# Nanobody review: tyrosine-protein kinase HCK-like from *Saccoglossus kowalevskii*

Target, possibly one domain of the full protein: GRLPVRWMAPESILDGVYTNKSDVWSCGIVLWEIETLGGVPYNAMSTQEVIESVQHGYRMPRPDKCHQDMFSAMELCWADNPERRPTFQKLTKILQVILDGDK

Starting nanobody, the first reference, numbered sequentially along the chain: QVQLQESGGGLVQAGGSLRLSCAASGRGVRNFAMGWFRQAPGKEREFVAAIDGSGDETNYADSVKGRFTISRDNAKNTVYLQMNSLKPEDTAVYYCAAGFDPDTPDLFIYWGQGTQVTVSS

Backbone model:
Amino acid sequence: GRLPVRWMAPESILDGVYTNKSDVWSCGIVLWEIETLGGVPYNAMSTQEVIESVQHGYRMPRPDKCHQDMFSAMELCWADNPERRPTFQKLTKILQVILDGDK
Amino acid sequence: QVQLQESGGGLVQAGGSLRLSCAASGRGVRNFAMGWFRQAPGKEREFVAAIDGSGDETNYADSVKGRFTISRDNAKNTVYLQMNSLKPEDTAVYYCAAGFDPDTPDLFIYWGQGTQVTVSS
């Protein structure tokens, strides 16, 4: 099978490093998929283009129907420096704030 | 999605007091942590104070502890910063902000346009 490059953090692609913070990156991609109702991450790009572009700071834009607060959560998950990404505990709190605001 | 408008800035003599207000509107505004940040000319924006959605948890920068008090009135969707014992080094543009957690300045994502506070000696 092929590596799931489109869901992988840059350090995982480049250095083979997998941590709780690289999992948080992947969670951000899953949030994006949810907000696009099953869209393919980086759909217009080849695998090689994704690898190159993400390493140099490219990030997917906000989906058309995605509220800014949910997109901000995705952007936090996609910080280039893994230490600046939220922990899963913090991400859970972020998502709870967003979901409670929708009521 | 959230809009923030500050008021209450102005000129005050050292030792004086001011109360800043921030009117907040938008979806889910009562659930957000609210905070105040400030930026002096030529300096980076710095955290001042924050309060969680319920008003139960507050956080203050060391430089303002004991002098500044943050509070919120969720019936009016308004956040306040009471600034006492003002010093010339408190001179800055003060920004209201909304975010996910009062303990984490990087998680503030909505910002007002700012209000000038000038403290003369």
């Amino acid at each position: 099978g092929r590596l799931p490059v489109r869901w992988m953090a840059p350090e995982s692609i480049l250095d083979g490093v997998y941590t709780n913070k690289s999992d948080v990156w992947s969670c951000g991609i899953v949030l994006w998929e949810i907000e696009t109702l099953g869209g393919v991450p980086y759909n217009a790009m080849s695998t090689q283009e994704v690898i190159e572009s993400v390493q140099h700071g490219y990030r997917m834009p906000r989906p058309d129907k995605c509220h800014q607060d949910m997109f901000s959560a995705m952007e936090l998950c996609w910080a280039d420096n893994p230490e600046r990404r939220p922990t899963f505990q913090k991400l859970t709190k972020i998502l709870q704030v967003i979901l409670d605001g929708d009521k | 999605q959230v809009q923030l408008q500050e008021s209450g800035g102005g000129l005050v003599q050292a030792g004086g007091s001011l109360r800043l207000s921030c009117a907040a509107s938008g979806r889910g505004v009562r659930n957000f942590a609210m905070g105040w940040f400030r930026q002096a000319p030529g300096k980076e924006r710095e955290f001042v104070a924050a309060i969680d959605g319920s008003g139960d948890e507050t956080n203050y920068a060391d430089s303002v502890k004991g002098r500044f008090t943050i509070s919120r009135d969720n019936a009016k969707n308004t956040v306040y910063l009471q600034m006492n014992s003002l010093k010339p080094e408190d001179t800055a543009v003060y920004y209201c902000a909304a975010g996910f957690d009062p303990d984490t300045p990087d998680l503030f994502i909505y910002w007002g346009q700012g209000t000038q506070v000038t403290v003369s000696s």

The structures and outcomes below are all computed, with each modelled complex scored at its binding interface; none of it was measured.

## The end of CDR3 and its neighbors

The first variant carried two swaps, Gly28 to Ser in CDR1 and Tyr110 to Leu at the end of CDR3. It was inferior by the score, and the reference stayed as it was. Gly28 had only grazed the target's Gly101, while the side chain of Tyr110 hydrogen-bonded to the backbone of the target's Asp69. The variant's pose was too uncertain to show new contacts. Leucine cannot make that hydrogen bond, which may have contributed, but the two swaps were not separated.

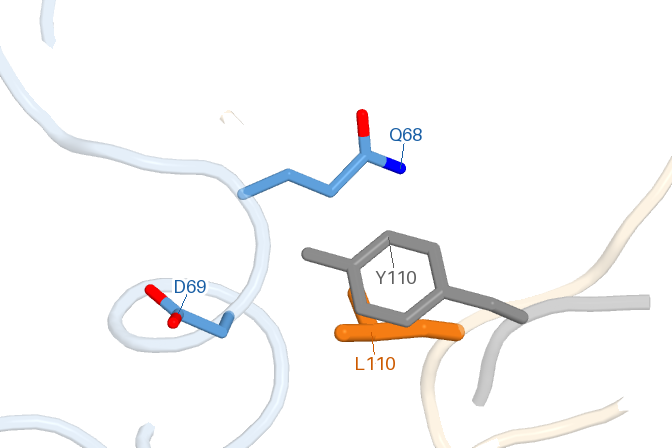
Tyr110 to Leu, with the old side chain in gray, the new one in orange and the target's Gln68 and Asp69 in blue. Here and below, any dashes link polar atoms that lie close in one sampled model; some don't hold up in repeat predictions, and the text doesn't count them.

The next variant made one swap, Ile109 to Leu. Predicted binding was reduced, so Ile109 was kept. In the reference it lay against the target's Asp69 and Ser72; for Leu109 the model gave no reliable placement. The two side chains are equally large and equally greasy, so shape is the likeliest difference, though the contacts do not show how it mattered.

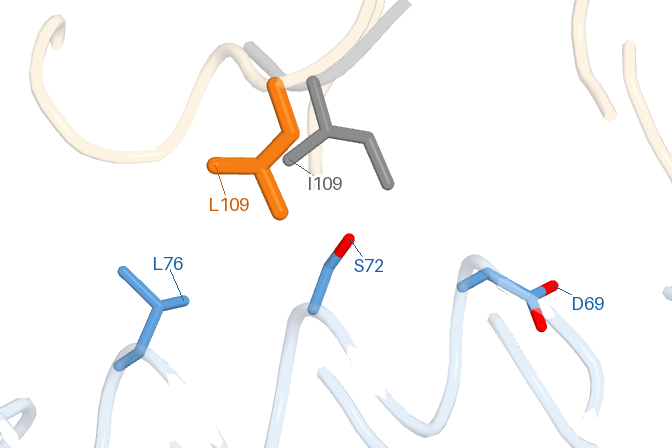
Ile109 to Leu, beside the target's Asp69, Ser72 and Leu76.

Three swaps then came together: Phe32 to Gly in CDR1, and Phe100 to Asn and Leu107 to Glu in CDR3. The result was a predicted loss, and none was carried forward. Phe32 had packed on the target's Val97, Phe100 on Asp69, Leu76, Ile94, Val97 and Ile98, and Leu107 on Leu76, Lys90 and Ile94. No dependable contacts could be read for the replacements. All three swaps removed hydrophobic bulk facing a largely hydrophobic surface, a plausible cause, but their shares cannot be told apart.

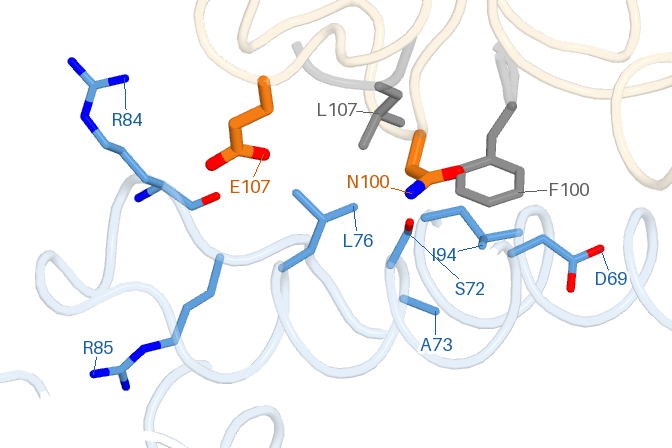
Phe100 to Asn and Leu107 to Glu, near the target's Asp69, Leu76 and Ile94.

Asp106 to Gly was paired with a second try of Tyr110 to Leu. This variant too was inferior by the score, and the reference held. Asp106 had formed a salt bridge with the target's Arg84, and Tyr110 its hydrogen bond to the backbone of Asp69. Neither glycine nor leucine can replace those interactions, which probably hurt, although the uncertain pose leaves the balance between them open.

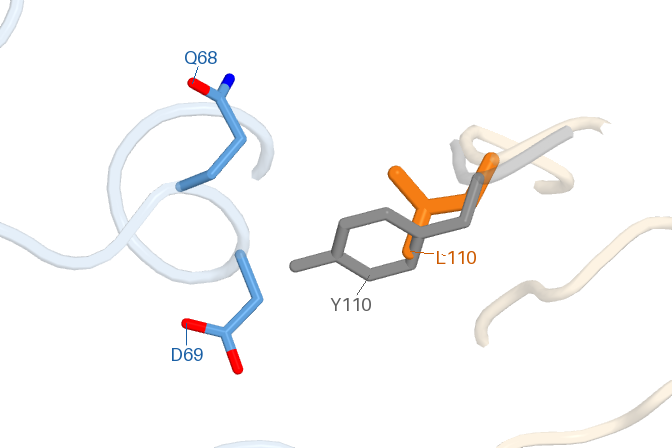
Tyr110 to Leu in the variant that also carried Asp106 to Gly, with the target's Gln68 and Asp69.

Position 109 came up again, this time as Ile109 to Thr alone. Predicted affinity decreased, and isoleucine remained. The old side chain had rested on the target's Asp69 and Ser72, and the new one had no well-defined position. Threonine's polar hydroxyl may suit this spot less well than an all-hydrocarbon side chain.

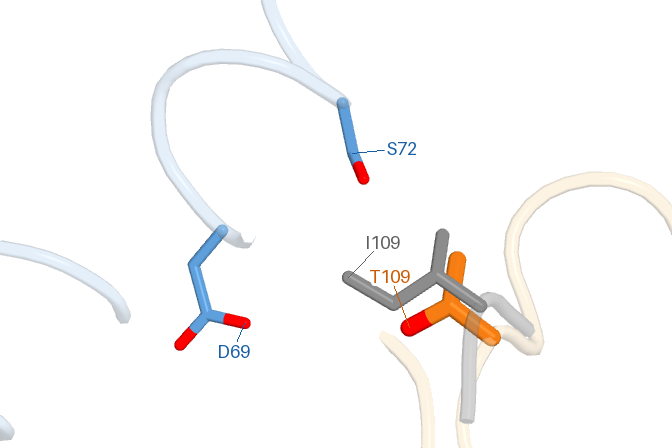
Ile109 to Thr, next to the target's Asp69 and Ser72.

## The middle of CDR3, facing Leu76, Arg84 and Ile94

Another variant changed three CDR3 residues at once: Asp106 to Tyr, Leu107 to Phe and Ile109 to Val. It was superior by a large margin, and all three swaps entered the reference. Tyr106 gave up the salt bridge with the target's Arg84 but packed on that same residue. Phe107 kept Leu107's contacts with Leu76, Lys90 and Ile94 and added Pro86. Val109 still packed on Ser72, though no longer on Asp69. Nearby, Phe100 gained packing on Ser72, and the side chain of Tyr110 gained a hydrogen bond to that of Asp69. In exchange, Asp101 lost its packing on Lys93 and Thr104 its hydrogen bond to Lys90. The broader aromatic surface offers a reasonable explanation, but the gain belongs to the set, not to any one swap.

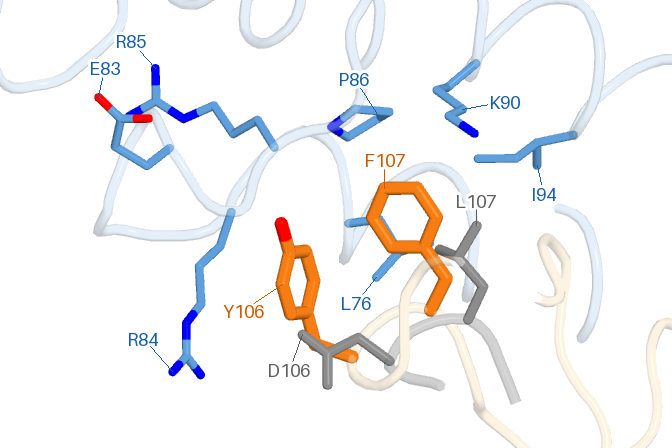
Asp106 to Tyr and Leu107 to Phe, around the target's Leu76, Arg84, Pro86, Lys90 and Ile94.

Phe107 to Ala tested one of those positions alone. Predicted binding was greatly reduced, and Phe107 stayed. The phenylalanine had covered the target's Leu76, Pro86, Lys90 and Ile94, whereas Ala107 made only slight contact with Leu76. Thr104 regained a hydrogen bond to Lys90, and the side chain of Tyr106 found one to the backbone of Arg85, but these did not make up the difference. The likely cause is the loss of hydrophobic bulk.

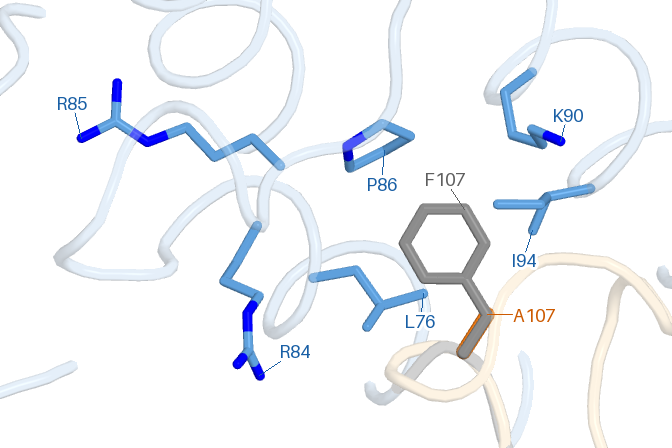
Phe107 to Ala, with the target's Leu76, Pro86, Lys90 and Ile94.

## CDR1 and the Ser72–Leu76 surface

Returning to CDR1, the next variant swapped Gly28 to Arg. It gave a plain predicted gain, and Arg28 was carried forward. The new side chain itself held no lasting contact with the target, where glycine had grazed Gly101. Next to it, the side chain of Asn31 gained a hydrogen bond to the backbone of the target's Val97 and packing on Gly101, while Arg27 lost a hydrogen bond to His67. Any benefit therefore seems indirect, and the contacts do not fully explain it.

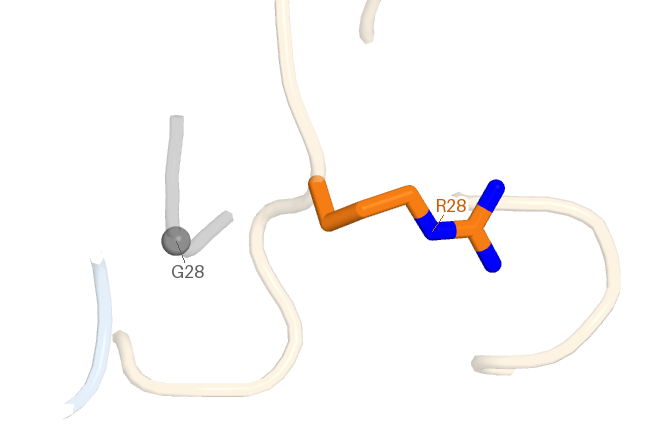
Gly28 to Arg, with the old binder laid onto the new pose and no target residue close enough to be drawn.

On that updated reference, Val109 was swapped to Ile, the residue of the starting design. Predicted affinity dropped sharply, and valine was retained. Ile109 still packed on the target's Ser72 but lost contact with Leu76. Asn31's hydrogen bond moved from the backbone of Val97 to that of Asp100, and its packing on Gly101 disappeared. Isoleucine is only one carbon larger, so this position may have little room to spare, though the visible changes look small beside so large a drop.

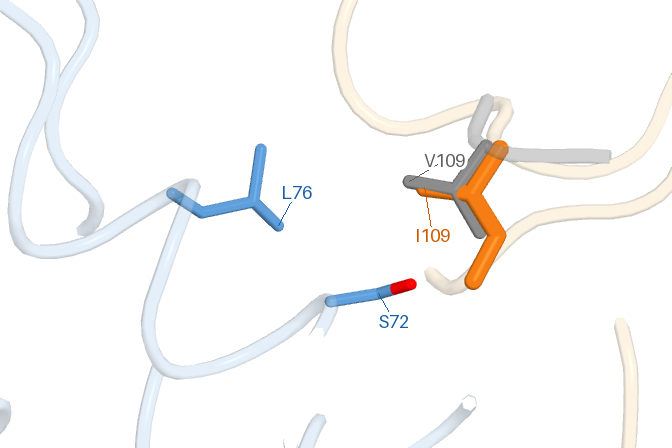
Val109 to Ile, against the target's Ser72 and Leu76.

## The charged edge at Arg84 and Lys90

Asp101 to Gly and Phe107 to Leu were tried together. The pair was inferior by the score and was not kept. Asp101 had packed on the target's Lys90 and formed a salt bridge with it; Gly101 on the binder had no stable contact. Leu107 kept only Ile94 out of the four residues that Phe107 had covered. Thr104 gained a hydrogen bond to Lys90, and Tyr106 gained packing on Arg85 and a side-chain hydrogen bond to its backbone. Lost charge pairing and lost hydrophobic cover could both have contributed, and the variant does not say which mattered more.

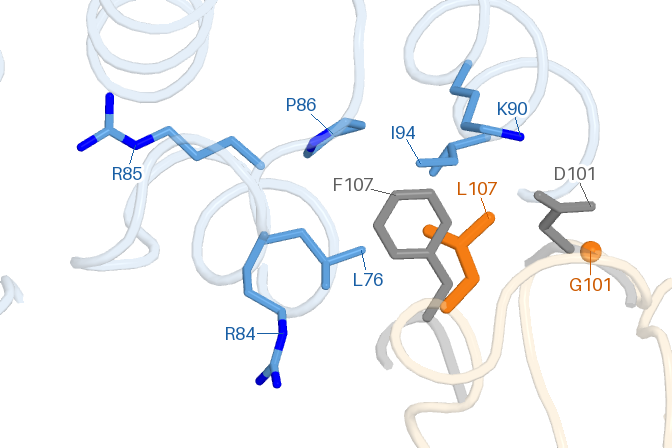
Asp101 to Gly and Phe107 to Leu, near the target's Leu76, Pro86, Lys90 and Ile94.

A single swap followed, Tyr106 to Trp. Predicted binding was essentially unchanged, and tyrosine stayed in the reference. Both side chains packed on the target's Arg84, and that of tryptophan also hydrogen-bonded to the backbone of Arg84. Either large aromatic ring seems able to cover this arginine, with the extra hydrogen bond bringing no clear predicted advantage.

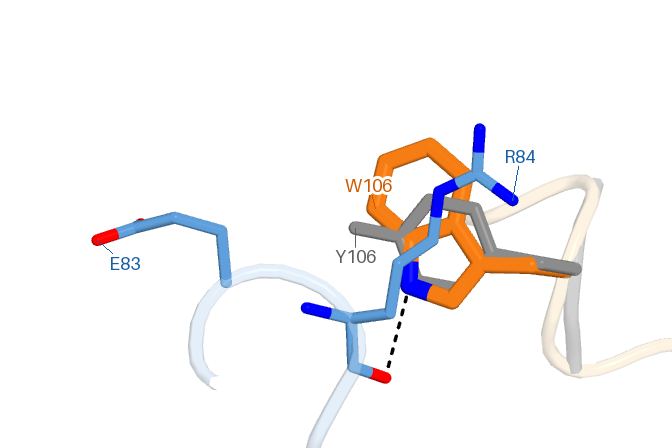
Tyr106 to Trp, beside the target's Glu83 and Arg84.

## Contacts across CDR1 and CDR3

The next variant spanned both loops, with Arg27 to Ile, Phe32 to Val and Tyr106 to Phe. It was far inferior by the score, and all three swaps were dropped. In the reference, Arg27 formed a salt bridge with the target's Asp69, Phe32 packed on Val97 and Tyr106 packed on Arg84. The variant's pose was too poorly defined to compare. Isoleucine cannot pair with an acidic residue, which may be part of the cause, but no single swap can be blamed.

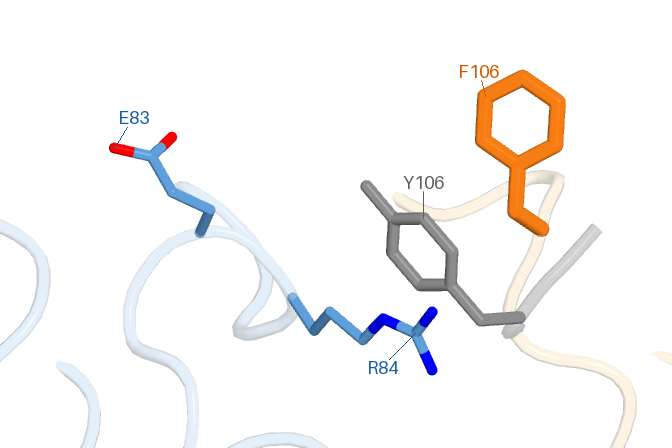
Tyr106 to Phe, with the variant laid onto the earlier design's pose near the target's Glu83 and Arg84.

Val109 to Tyr put a much larger residue at position 109. The predicted loss was large, and valine stayed. Val109 had packed on the target's Ser72 and Leu76, but the model could not settle on a position for Tyr109. Too much bulk is the simplest inference, in line with the loss seen for the slightly larger isoleucine.

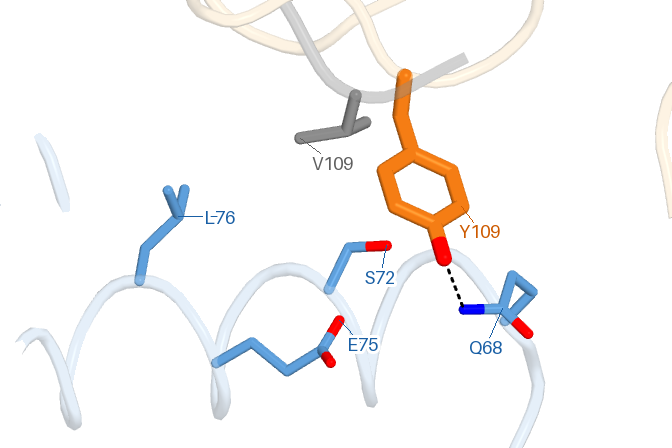
Val109 to Tyr, among the target's Gln68, Ser72, Glu75 and Leu76.

Tryptophan was then placed at two positions, through Thr104 to Trp and Tyr106 to Trp. Predicted binding fell heavily, leaving the reference unchanged. Thr104 had made only light contact with the target's Lys90, and Tyr106 had packed on Arg84; neither tryptophan was placed with confidence. Because Trp106 alone had been neutral on this same reference, suspicion falls on the bulky Trp104, or on the two tryptophans together.

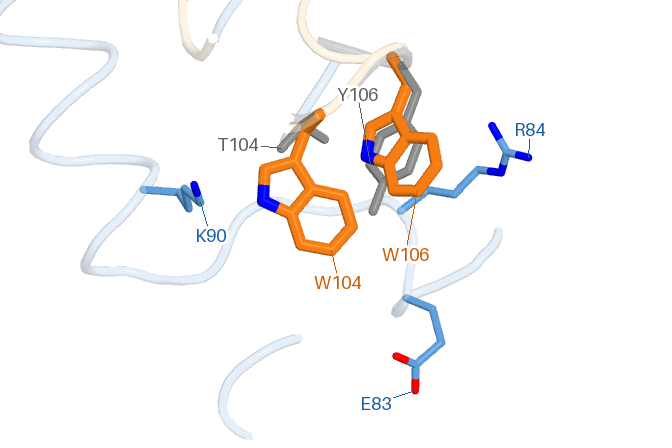
Thr104 to Trp and Tyr106 to Trp, near the target's Glu83, Arg84 and Lys90.

Phe32 to Gly, Phe100 to Tyr and Asp101 to Tyr formed the next set. It was far inferior by the score, and nothing was carried over. The swaps affected Phe32's packing on the target's Val97, Phe100's packing on Ser72, Leu76, Ile94, Val97 and Ile98, and Asp101's salt bridge with Lys90. No trustworthy replacement contacts emerged. Losing a negative charge opposite a lysine probably did not help, but the three effects remain tangled.

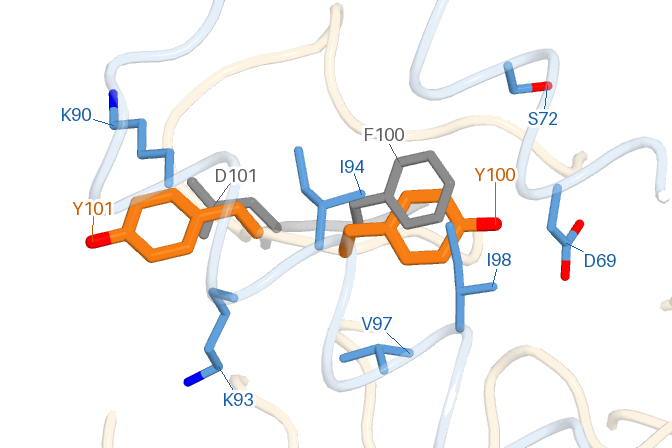
Phe100 to Tyr and Asp101 to Tyr, with the target's Ser72, Lys90, Ile94, Val97 and Ile98.

Two aromatic residues changed together in the following variant, Phe100 to Trp and Tyr110 to His. Predicted affinity decreased strongly, and both original residues stayed. Phe100 had its broad hydrophobic contact, while Tyr110 packed on the target's Gln68 and Asp69 and hydrogen-bonded to both the side chain and the backbone of Asp69. The new pose was unclear. Tryptophan may be too large for a site that phenylalanine already filled, but the histidine could equally have contributed.

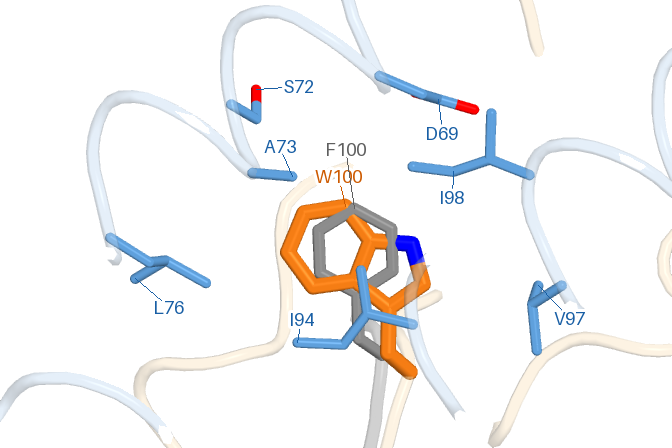
Phe100 to Trp, facing the target's Ser72, Leu76, Ile94, Val97 and Ile98.

## CDR2 and the rim of the interface

Gly53 to Ser in CDR2 was combined with Thr104 to Val in CDR3. The pair was superior by the score, and both swaps joined the reference. Position 53 had no lasting contact with the target before or after, and Val104 skimmed Lys90 just as Thr104 had. The contacts do not explain this predicted gain, nor do they show which swap produced it.

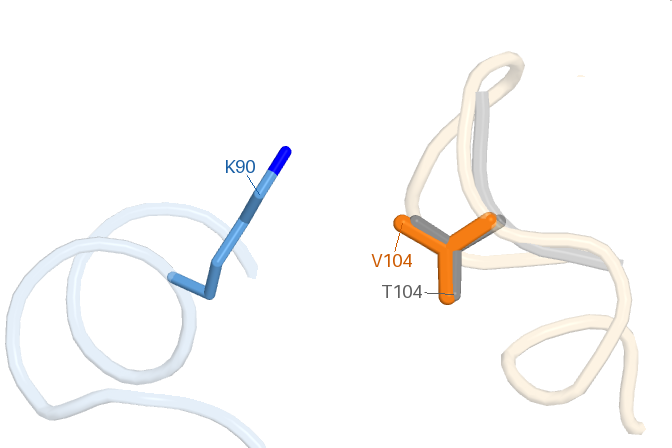
Thr104 to Val, next to the target's Lys90.

Arg27 to Lys was tested alone. Predicted binding was about the same, so arginine was kept. Arg27's salt bridge with the target's Asp69 gave way to light contact between Lys27 and both His67 and Asp69. Arg28 picked up a salt bridge with Asp69 and a hydrogen bond to His67, and Gln1 packed on Gln68, while Asn31 lost its packing on Asp100 and Gly101. Arg28 may have taken over the charge pairing, which would fit the neutral result.

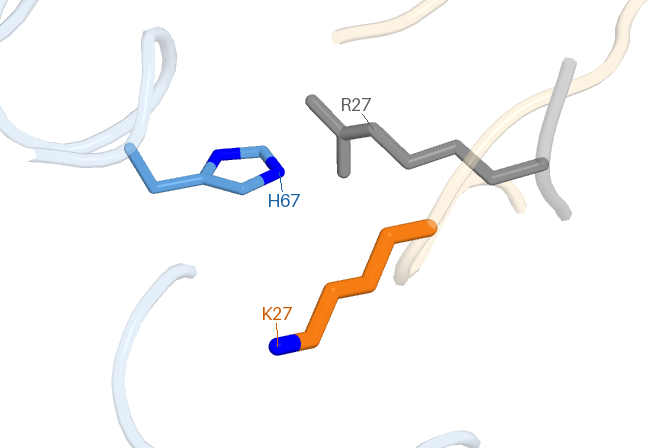
Arg27 to Lys, with the old binder laid onto the new pose beside the target's His67.

Another variant combined Arg28 to Gly, Pro102 to Ile and Tyr106 to Asp. It was inferior by the score, and the reference was left alone. Asp106 formed a salt bridge with the target's Arg84 in place of Tyr106's packing, Gly28 only brushed Gly101, and Ile102 held no stable contact. Arg27 paired with the target's Asp102. Asn31's hydrogen bond shifted from the backbone of Val97 to that of Asp100, its packing on Gly101 went, and Phe100 lost Ser72. The new salt bridges evidently did not offset the other changes, whose separate effects are unknown.

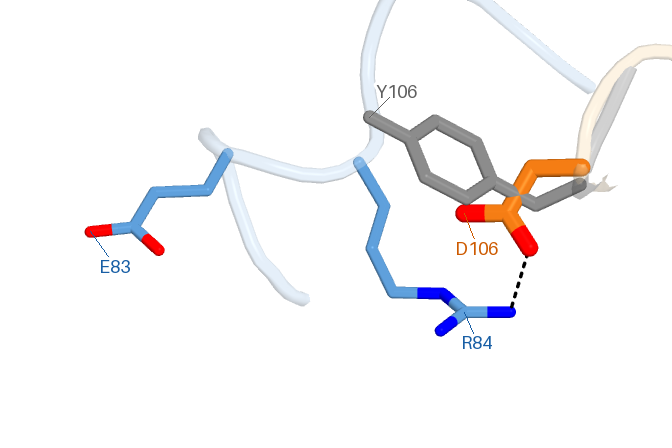
Tyr106 to Asp, near the target's Glu83 and Arg84.

## The resulting interface

The best design overall was the reference set by Gly53 to Ser and Thr104 to Val. It also carried Gly28 to Arg, Asp106 to Tyr, Leu107 to Phe and Ile109 to Val, and it scored far better than the starting design, with a confidently predicted interface.

Best design: QVQLQESGGGLVQAGGSLRLSCAASGRRVRNFAMGWFRQAPGKEREFVAAIDSSGDETNYADSVKGRFTISRDNAKNTVYLQMNSLKPEDTAVYYCAAGFDPDVPYFFVYWGQGTQVTVSS

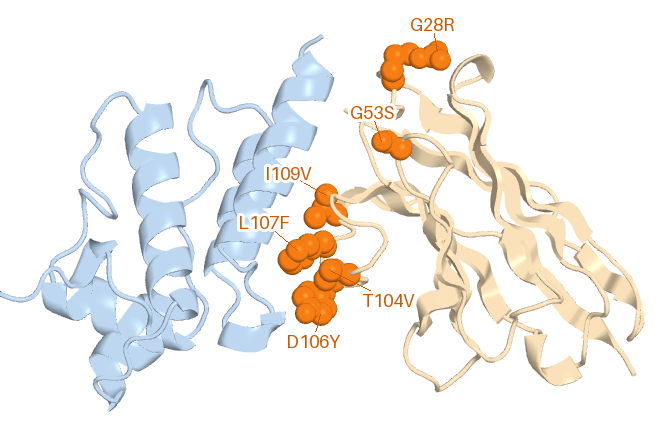
The whole modelled complex, with the target in pale blue, the binder in pale orange and the side chains that differ from the start as orange spheres.

## What this target wants from a binder

The predictions favor a hydrophobic CDR3 core with polar and charged contacts around it. The clearest evidence is at position 107, where a large hydrophobic side chain should cover the target's Leu76, Pro86, Lys90 and Ile94. Phenylalanine did this, and alanine alone cost a great deal. Position 109 favored compact valine against Ser72 and Leu76; isoleucine and tyrosine each fared far worse there, and leucine and threonine had already trailed isoleucine in the starting design.

At position 106, tyrosine or tryptophan suited Arg84 about equally well. Phenylalanine, glycine and a return to aspartate appeared only in losing combinations, so the case against each is weaker. The same caution applies to keeping Phe100 on the surface formed by Leu76, Ile94, Val97 and Ile98, Phe32 on Val97, Asp101 opposite Lys90, and Tyr110 on Asp69. Every variant that changed one of these lost ground, but always alongside other swaps.

In CDR1, a positive charge at position 27 suits the acidic Asp69, and arginine and lysine were predicted to be equivalent. Arginine at 28 was favored over glycine, for reasons the contacts only partly reveal. Asn31 made useful-looking contacts with Val97, Asp100 and Gly101 but was never varied. Position 104 appears to tolerate a small side chain better than tryptophan, and the benefit of Ser53 with Val104 is best treated as a property of the pair.

The main things to avoid are shrinking residue 107, enlarging residue 109, and giving up the hydrophobic core in the hope that new salt bridges or hydrogen bonds at the rim will compensate.